# Nanobody mutations against an HMA domain-containing protein

The target was an HMA domain-containing protein: MTTVDALYRYSVPPTEAAVLALNNLREVYGVRRLTIDVAAKTVRVEYDATRFGEPVVRQLLRRAGLQIAEPETLVLPAPPPSPPAQPVSAPAKA

The starting nanobody, numbered sequentially along its chain, was: QVQLVESGGGLVQPGRSLRLSCAASGYDTQILYSAWYRQAPGKQRELVASISLLGRTKYADSVKGRFTISRDNGKNTVYLQMNSLKPEDTAVYYCNVNRTGYWGQGTQVTVSS

Predicted starting complex, target first:
């Protein structure tokens, strides 16, 4: 119920040190699964949102040496006027 | 759960070759890092060779130029080609994936003059 999927694109192939560091992230309490798709240049992280939020995941990936592409536009919450409807495409609200 | 099966060991004369295989079966965990270790009686387990998802390899000095680690594209299989074997290569060889604490039974390599 609290497991969230997050998908990140990286812009530069990870170094060997980054691959090892990403493997070590699997030992971090709250990280459930980490998958690299080399062809798509993505990293998928499944994590326990009760332990930490999405900004922590970004920090962990960057500390591992992965150059995460910054999204140019996020789906923003609707301006506060209406019900606080959230886009269904976001898996977590860290 | 990762399940590892090492194979390809045996008794050979010095100067001969063996090819070890490690199959990771029954799981969907991605392998980012694979390695071969060996342990001779009374000694600590030591790293022999490693290979990452990106194909970069490392070798112990004692095996450089003689051993080659490789991985199969699209399969969870790791190989160790051991050429020009020497008596000091005698050990039980273990593979490991993702630097986990799990170890299989290993495969015995004996190089006897």
């Amino acid at each position: 119920m609290t497991t969230v999927d997050a998908l990140y694109r990286y812009s530069v192939p990870p170094t060997e040190a980054a691959v090892l560091a990403l493997n070590n992230l699997r030992e971090v309490y709250g990280v459930r699964r980490l998958t690299i798709d080399v062809a798509a240049k993505t990293v998928r992280v499944e994590y326990d949102a009760t332990r930490f939020g999405e900004p922590v995941v970004r920090q962990l990936l960057r500390r591992a040496g992965l150059q995460i592409a910054e999204p140019e536009t996020l789906v923003l919450p609707a301006p506060p006027p209406s019900p606080p409807a959230q886009p269904v495409s976001a898996p977590a609200k860290a | 759960q990762v399940q590892l099966v090492e194979s390809g060991g045996g008794l050979v004369q010095p100067g001969r070759s063996l090819r070890l295989s490690c199959a990771a079966s029954g799981y969907d965990t991605q392998i980012l890092y694979s390695a071969w270790y060996r342990q001779a009686p009374g000694k600590q387990r030591e790293l022999v060779a490693s290979i990452s998802l990106l194909g970069r390899t490392k070798y112990a000095d004692s095996v450089k130029g003689r051993f080659t680690i490789s991985r199969d594209n699209g399969k969870n299989t790791v190989y160790l080609q051991m050429n020009s074997l020497k008596p000091e290569d005698t050990a039980v060889y273990y593979c490991n994936v993702n630097r986990t604490g799990y170890w299989g039974q290993g495969t015995q390599v004996t190089v006897s003059s």

All structures were computed, and every effect was judged by comparing predicted interfaces, with nothing measured experimentally.

## Q30W

With Q30W in CDR1, predicted binding was much weaker. The glutamine had packed against target T35 and I36 and hydrogen-bonded to the I36 backbone, while its own backbone bonded to target R26. The tryptophan candidate could not be placed reliably on the target, perhaps because the bulky indole did not fit beside this strand. The starting sequence remained the working design.

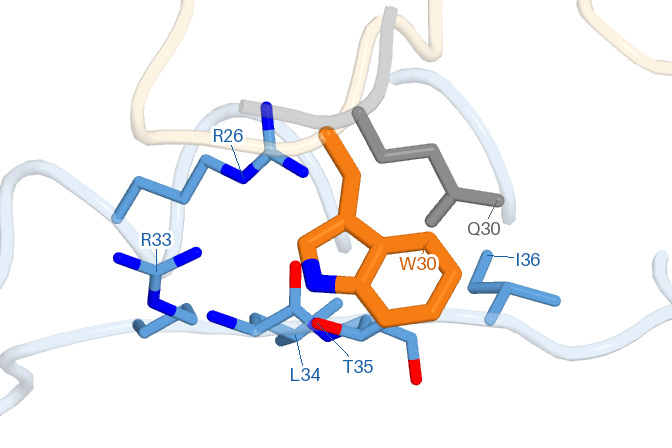
Q30W overlaid on the earlier pose near target R26, T35 and I36, with the old side chain gray, the new one orange and target residues blue. The close-ups each come from a single predicted structure, whose polar contacts are dashed; a bond that most other predictions lack is treated as absent in the text.

## L53W

L53W, in CDR2, was predicted to be strongly deleterious. The leucine had rested against target I36 and V38, and with tryptophan no dependable binding arrangement emerged. That hydrophobic patch may have had too little room for a large, rigid ring, and leucine was kept.

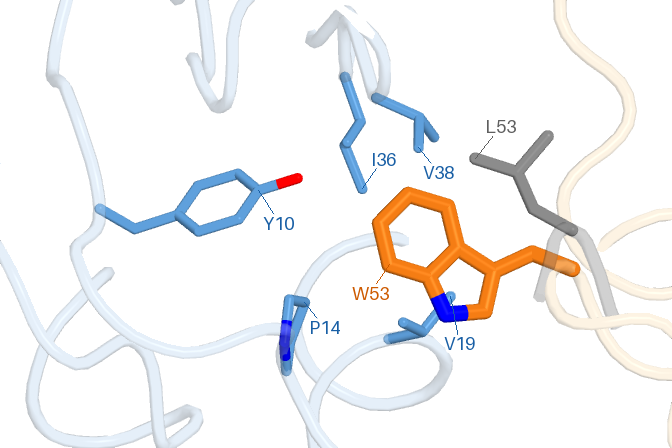
L53W with target Y10, P14, V19, I36 and V38.

## L32F

Predicted affinity rose with L32F in CDR1. The leucine had contacted target L22, N23, R26 and I36; phenylalanine kept these partners and also reached V19 and L34. The ring probably filled the largely hydrophobic space between helix and strand more completely. The nanobody also shifted, so that binder Q30 lost its backbone bond to R26 and binder L53 drew away from I36 and V38. This candidate became the working design.

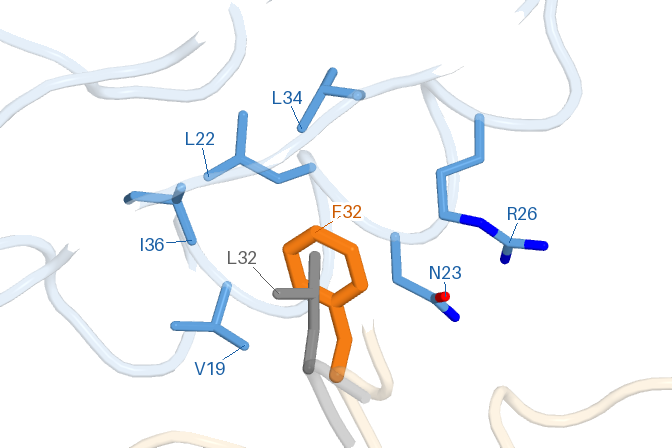
L32F among target V19, L22, N23, R26, L34 and I36.

## L53V

Shortening the CDR2 leucine with L53V made predicted affinity fall sharply. L53 by now only grazed target V19, I36 and V38, yet the valine candidate had no trustworthy placement. Such slight contacts did not explain the loss, although a β-branched residue might have altered the loop's shape. The mutation was dropped.

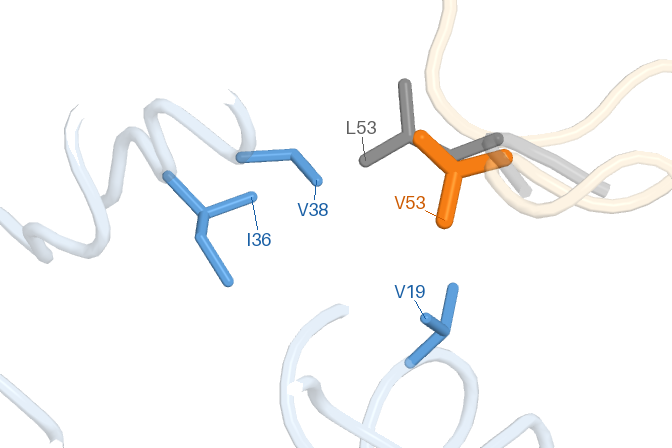
L53V overlaid on the earlier pose beside target V19, I36 and V38.

## T29D

The CDR1 mutation T29D was predicted to be beneficial. Threonine had made only marginal contact with target R26 and R33, whereas aspartate formed a salt bridge with R26. Binder Y27 gained a hydrogen bond to the same arginine. A negative charge appeared to suit this basic part of the target, and D29 joined F32 in the working design.

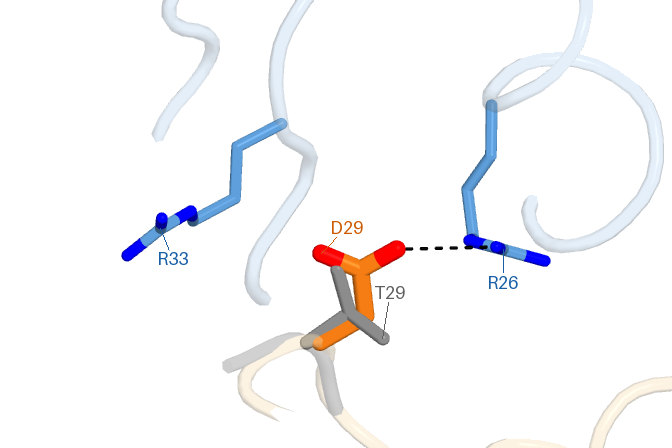
T29D next to target R26 and R33.

## D28E

Predicted binding was essentially unchanged by D28E, also in CDR1. Both acids formed a salt bridge with target R33, suggesting that the extra methylene was easily accommodated. Binder D29 also picked up a salt bridge to R33 in this candidate, without any clear benefit. The working design retained D28.

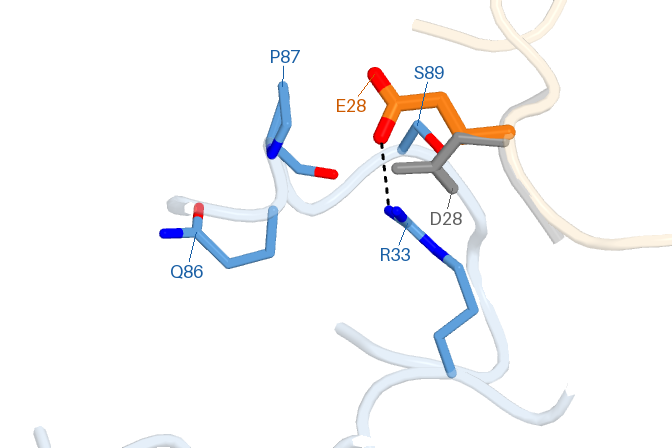
D28E with target R33, Q86, P87 and S89, the old binder overlaid on the new pose.

## Y33I

Y33I in CDR1 increased predicted affinity. The tyrosine had touched target L20 in the starting design but no longer held any consistent contact. Isoleucine packed against L20, as did binder R99 from CDR3, while binder L54 lost contact with target T15. A compact aliphatic side chain probably matched this helix leucine better than the long, polar-tipped ring. I33 was carried forward with D29 and F32.

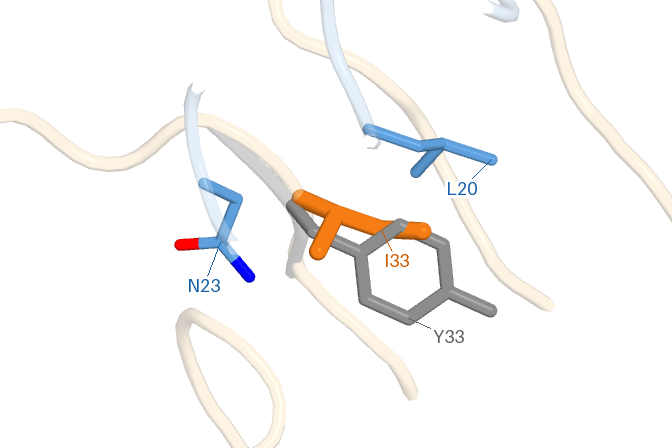
Y33I beside target L20 and N23.

## S52G

Predicted affinity decreased with S52G in CDR2. Serine had hydrogen-bonded to target E16, which glycine hardly reached. The loop's contacts also changed: binder L53 met target V19, and binder L54 traded target P14 for T15. Losing the hydroxyl was the likely cost, possibly along with greater loop flexibility, and serine stayed.

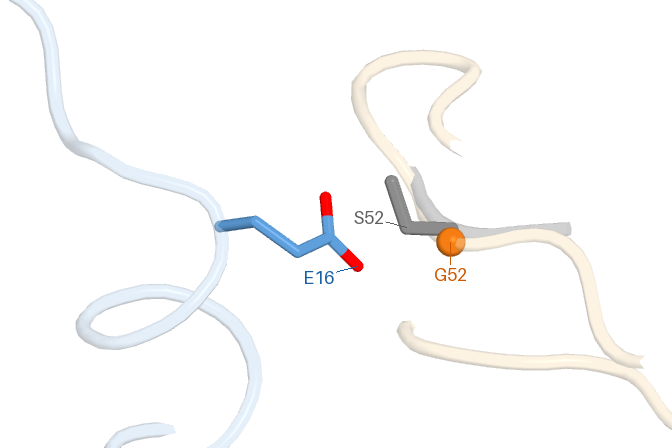
S52G facing target E16.

## Q30I

Placing isoleucine in CDR1 through Q30I left predicted binding far weaker. It still packed against target T35 and I36, but the glutamine's hydrogen bond to the I36 backbone was gone. Binder D29 also lost its packing against target R26, and binder L54 came away from P14 and V38. Hydrophobic contact alone seemed a poor substitute for glutamine's fit along the strand, so the candidate was set aside.

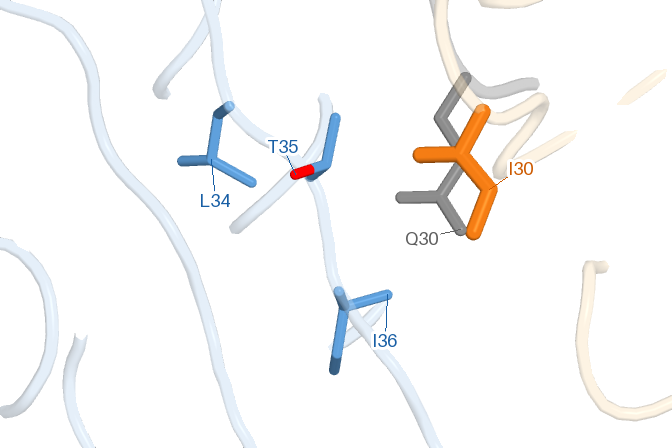
Q30I along target L34, T35 and I36.

## Q30Y

At the same position, Q30Y lowered predicted affinity steeply. Like glutamine, tyrosine packed against target T35 and I36 and hydrogen-bonded to the I36 backbone, and binder L53 gained contact with target V19. These contacts did not account for the result. Together with tryptophan and isoleucine, it suggested that glutamine's slender, flexible shape mattered beyond the hydrogen bond itself. Q30 was retained.

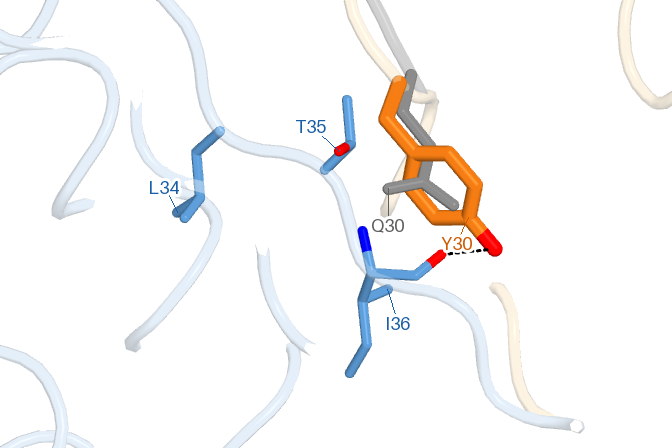
Q30Y along target L34, T35 and I36.

## L54A

The CDR2 mutation L54A was predicted to be highly deleterious. Leucine had spanned target P14, E16, V19 and V38, whereas alanine only brushed P14, T15, E16 and V19. Binder L53 came into contact with V19, but binder R99 lost target L20. A methyl group was probably too small to cover this mostly nonpolar surface, and the working design was left alone.

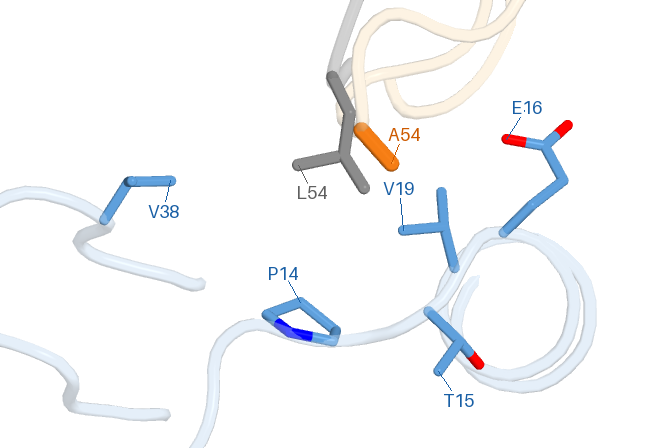
L54A with target P14, T15, E16, V19 and V38.

## L54P

Predicted binding was weaker with L54P. Of the leucine's target partners, proline kept V38 and gave up P14, E16 and V19, presumably because its ring could not reach as far. Binder K58 gained packing and a salt bridge with E16, while binder N98 lost its packing against target R26. The new charge pair apparently did not make up the difference, and proline was not adopted.

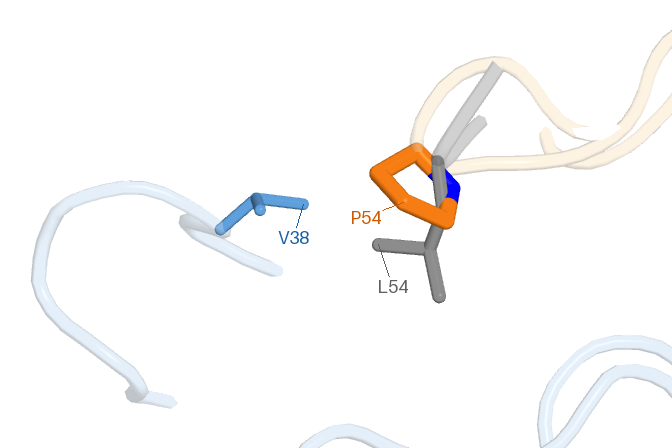
L54P beside target V38, the old binder overlaid on the new pose.

## S52V

S52V in CDR2 caused a large fall in predicted affinity. Valine replaced the serine's hydrogen bond to target E16 with packing against E16, V19 and L20. Binder L54 lost E16 and V19, and binder R56 lost E16, although binder K58 formed a salt bridge with it. Valine probably crowded its neighbours as well as removing the hydroxyl, which would explain why it fared worse than glycine. S52 was kept.

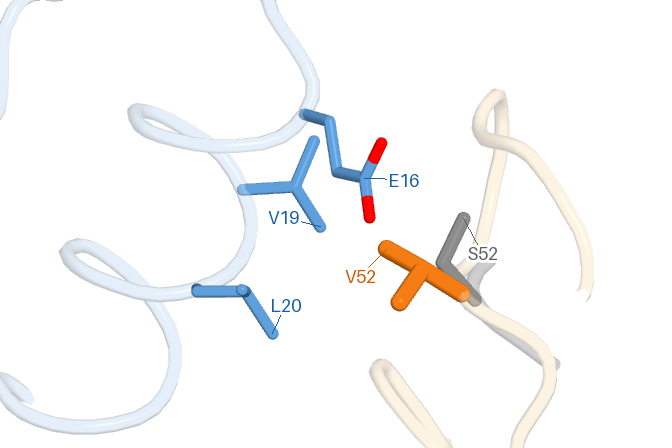
S52V with target E16, V19 and L20.

## L54T

Predicted affinity fell with L54T. The CDR2 threonine made only glancing contact with target P14, E16 and V19 and missed V38, all of which leucine had packed against. Binder L53 again gained V19. As with alanine and proline, a shorter side chain seemed unable to span the patch, so leucine remained.

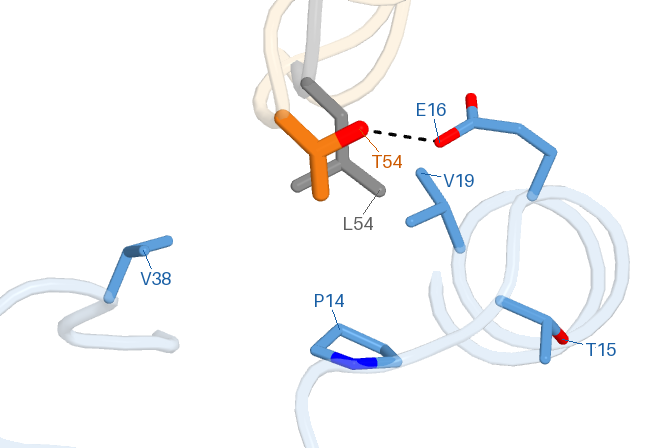
L54T with target P14, T15, E16, V19 and V38.

## F32I

Exchanging the CDR1 ring through F32I made predicted binding much weaker. Isoleucine held target N23, R26 and I36 but lacked the phenylalanine's contacts with V19, L22 and L34. Some starting contacts returned, namely binder Q30's backbone bond to R26 and binder L53's packing against I36 and V38, while binder Y27 and N98 both lost R26. As with the original leucine, an aliphatic residue appeared to underfill the site. F32 stayed in place.

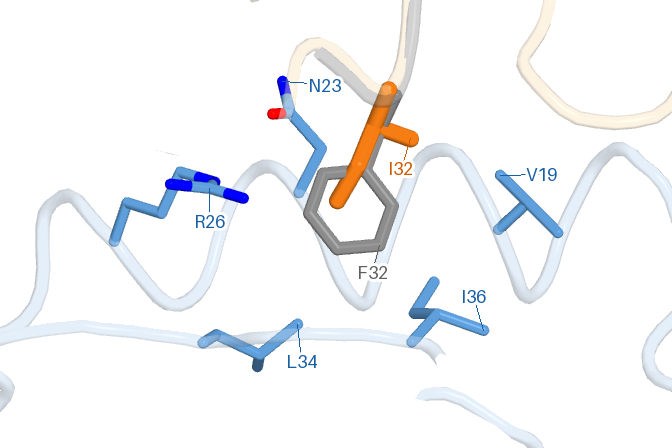
F32I among target V19, N23, R26, L34 and I36, the old binder overlaid on the new pose.

## D29L

With D29L in CDR1, predicted affinity decreased greatly. In the working design, the aspartate packed against target R26 and formed salt bridges with both R26 and R33. Leucine could offer neither arginine a countercharge, and no reliable arrangement of the complex was found. The result fitted the earlier preference for aspartate over threonine, and D29 was kept.

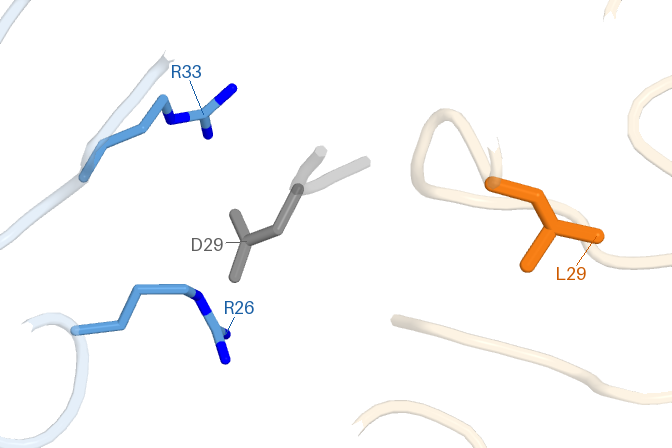
D29L overlaid on the earlier pose near target R26 and R33.

## N98D

In CDR3, N98D was predicted to be strongly deleterious. Aspartate preserved the asparagine's backbone hydrogen bond and packing with target N23, and turned its packing against target R26 into a salt bridge. However, binder Y27 lost its hydrogen bond to R26, and binder Q30 stopped packing against target I36 while regaining its backbone bond to R26. The added charge may have disturbed how CDR1 met that arginine. The mutation was not taken up.

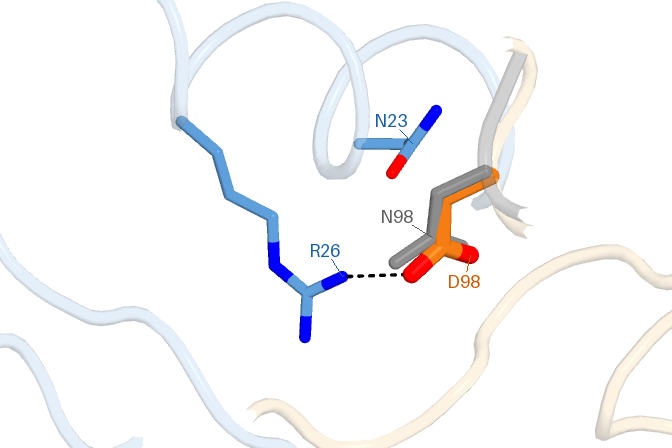
N98D beside target N23 and R26.

## The final design

The best design was T29D + L32F + Y33I, with all its mutations in CDR1. Its predicted binding was much stronger than that of the starting nanobody, and its interface was modelled with confidence.

Its sequence was: QVQLVESGGGLVQPGRSLRLSCAASGYDDQIFISAWYRQAPGKQRELVASISLLGRTKYADSVKGRFTISRDNGKNTVYLQMNSLKPEDTAVYYCNVNRTGYWGQGTQVTVSS

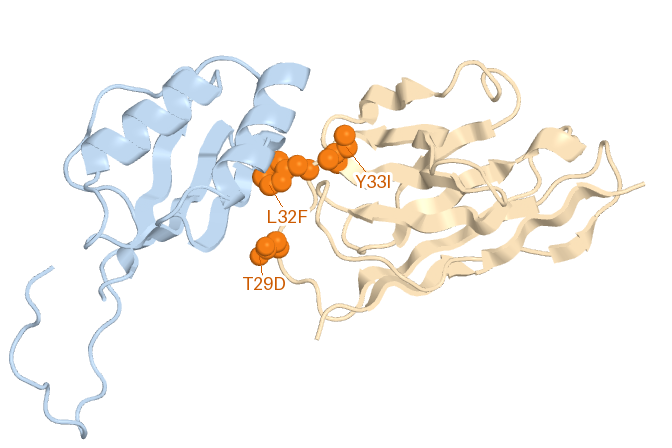
The whole final complex, with the target pale blue, the binder pale orange and the side chains that differ from the start as orange spheres.

## What the target wants from a binder

The predictions favored hydrophobic side chains matched closely to each site. Phenylalanine at binder position 32 lay between the target helix (V19, L22, N23, R26) and strand (L34, I36), where leucine and isoleucine covered less. Isoleucine at 33 suited target L20, and leucine at 54 spanned target P14, E16, V19 and V38. Leucine was also preferred at 53, although its contacts did not show why.

Around these, the predictions favored specific polar partners. Target R26 and R33 paired with acids at binder positions 28 and 29, with aspartate or glutamate serving at 28 and aspartate at 29, and binder Y27 added a hydrogen bond to R26. The target strand at T35 and I36 was best met by glutamine at 30, target E16 by a small hydrogen-bonding serine at 52, and target N23 and R26 by neutral asparagine at 98.

The predictions disfavored aromatic or β-branched replacements at 30 and 53, shorter side chains at 54, loss of the hydroxyl at 52, a hydrophobic residue at 29 and an acid at 98. A new salt bridge was not enough in itself: candidates that gained one while losing established contacts nearby had weaker predicted binding.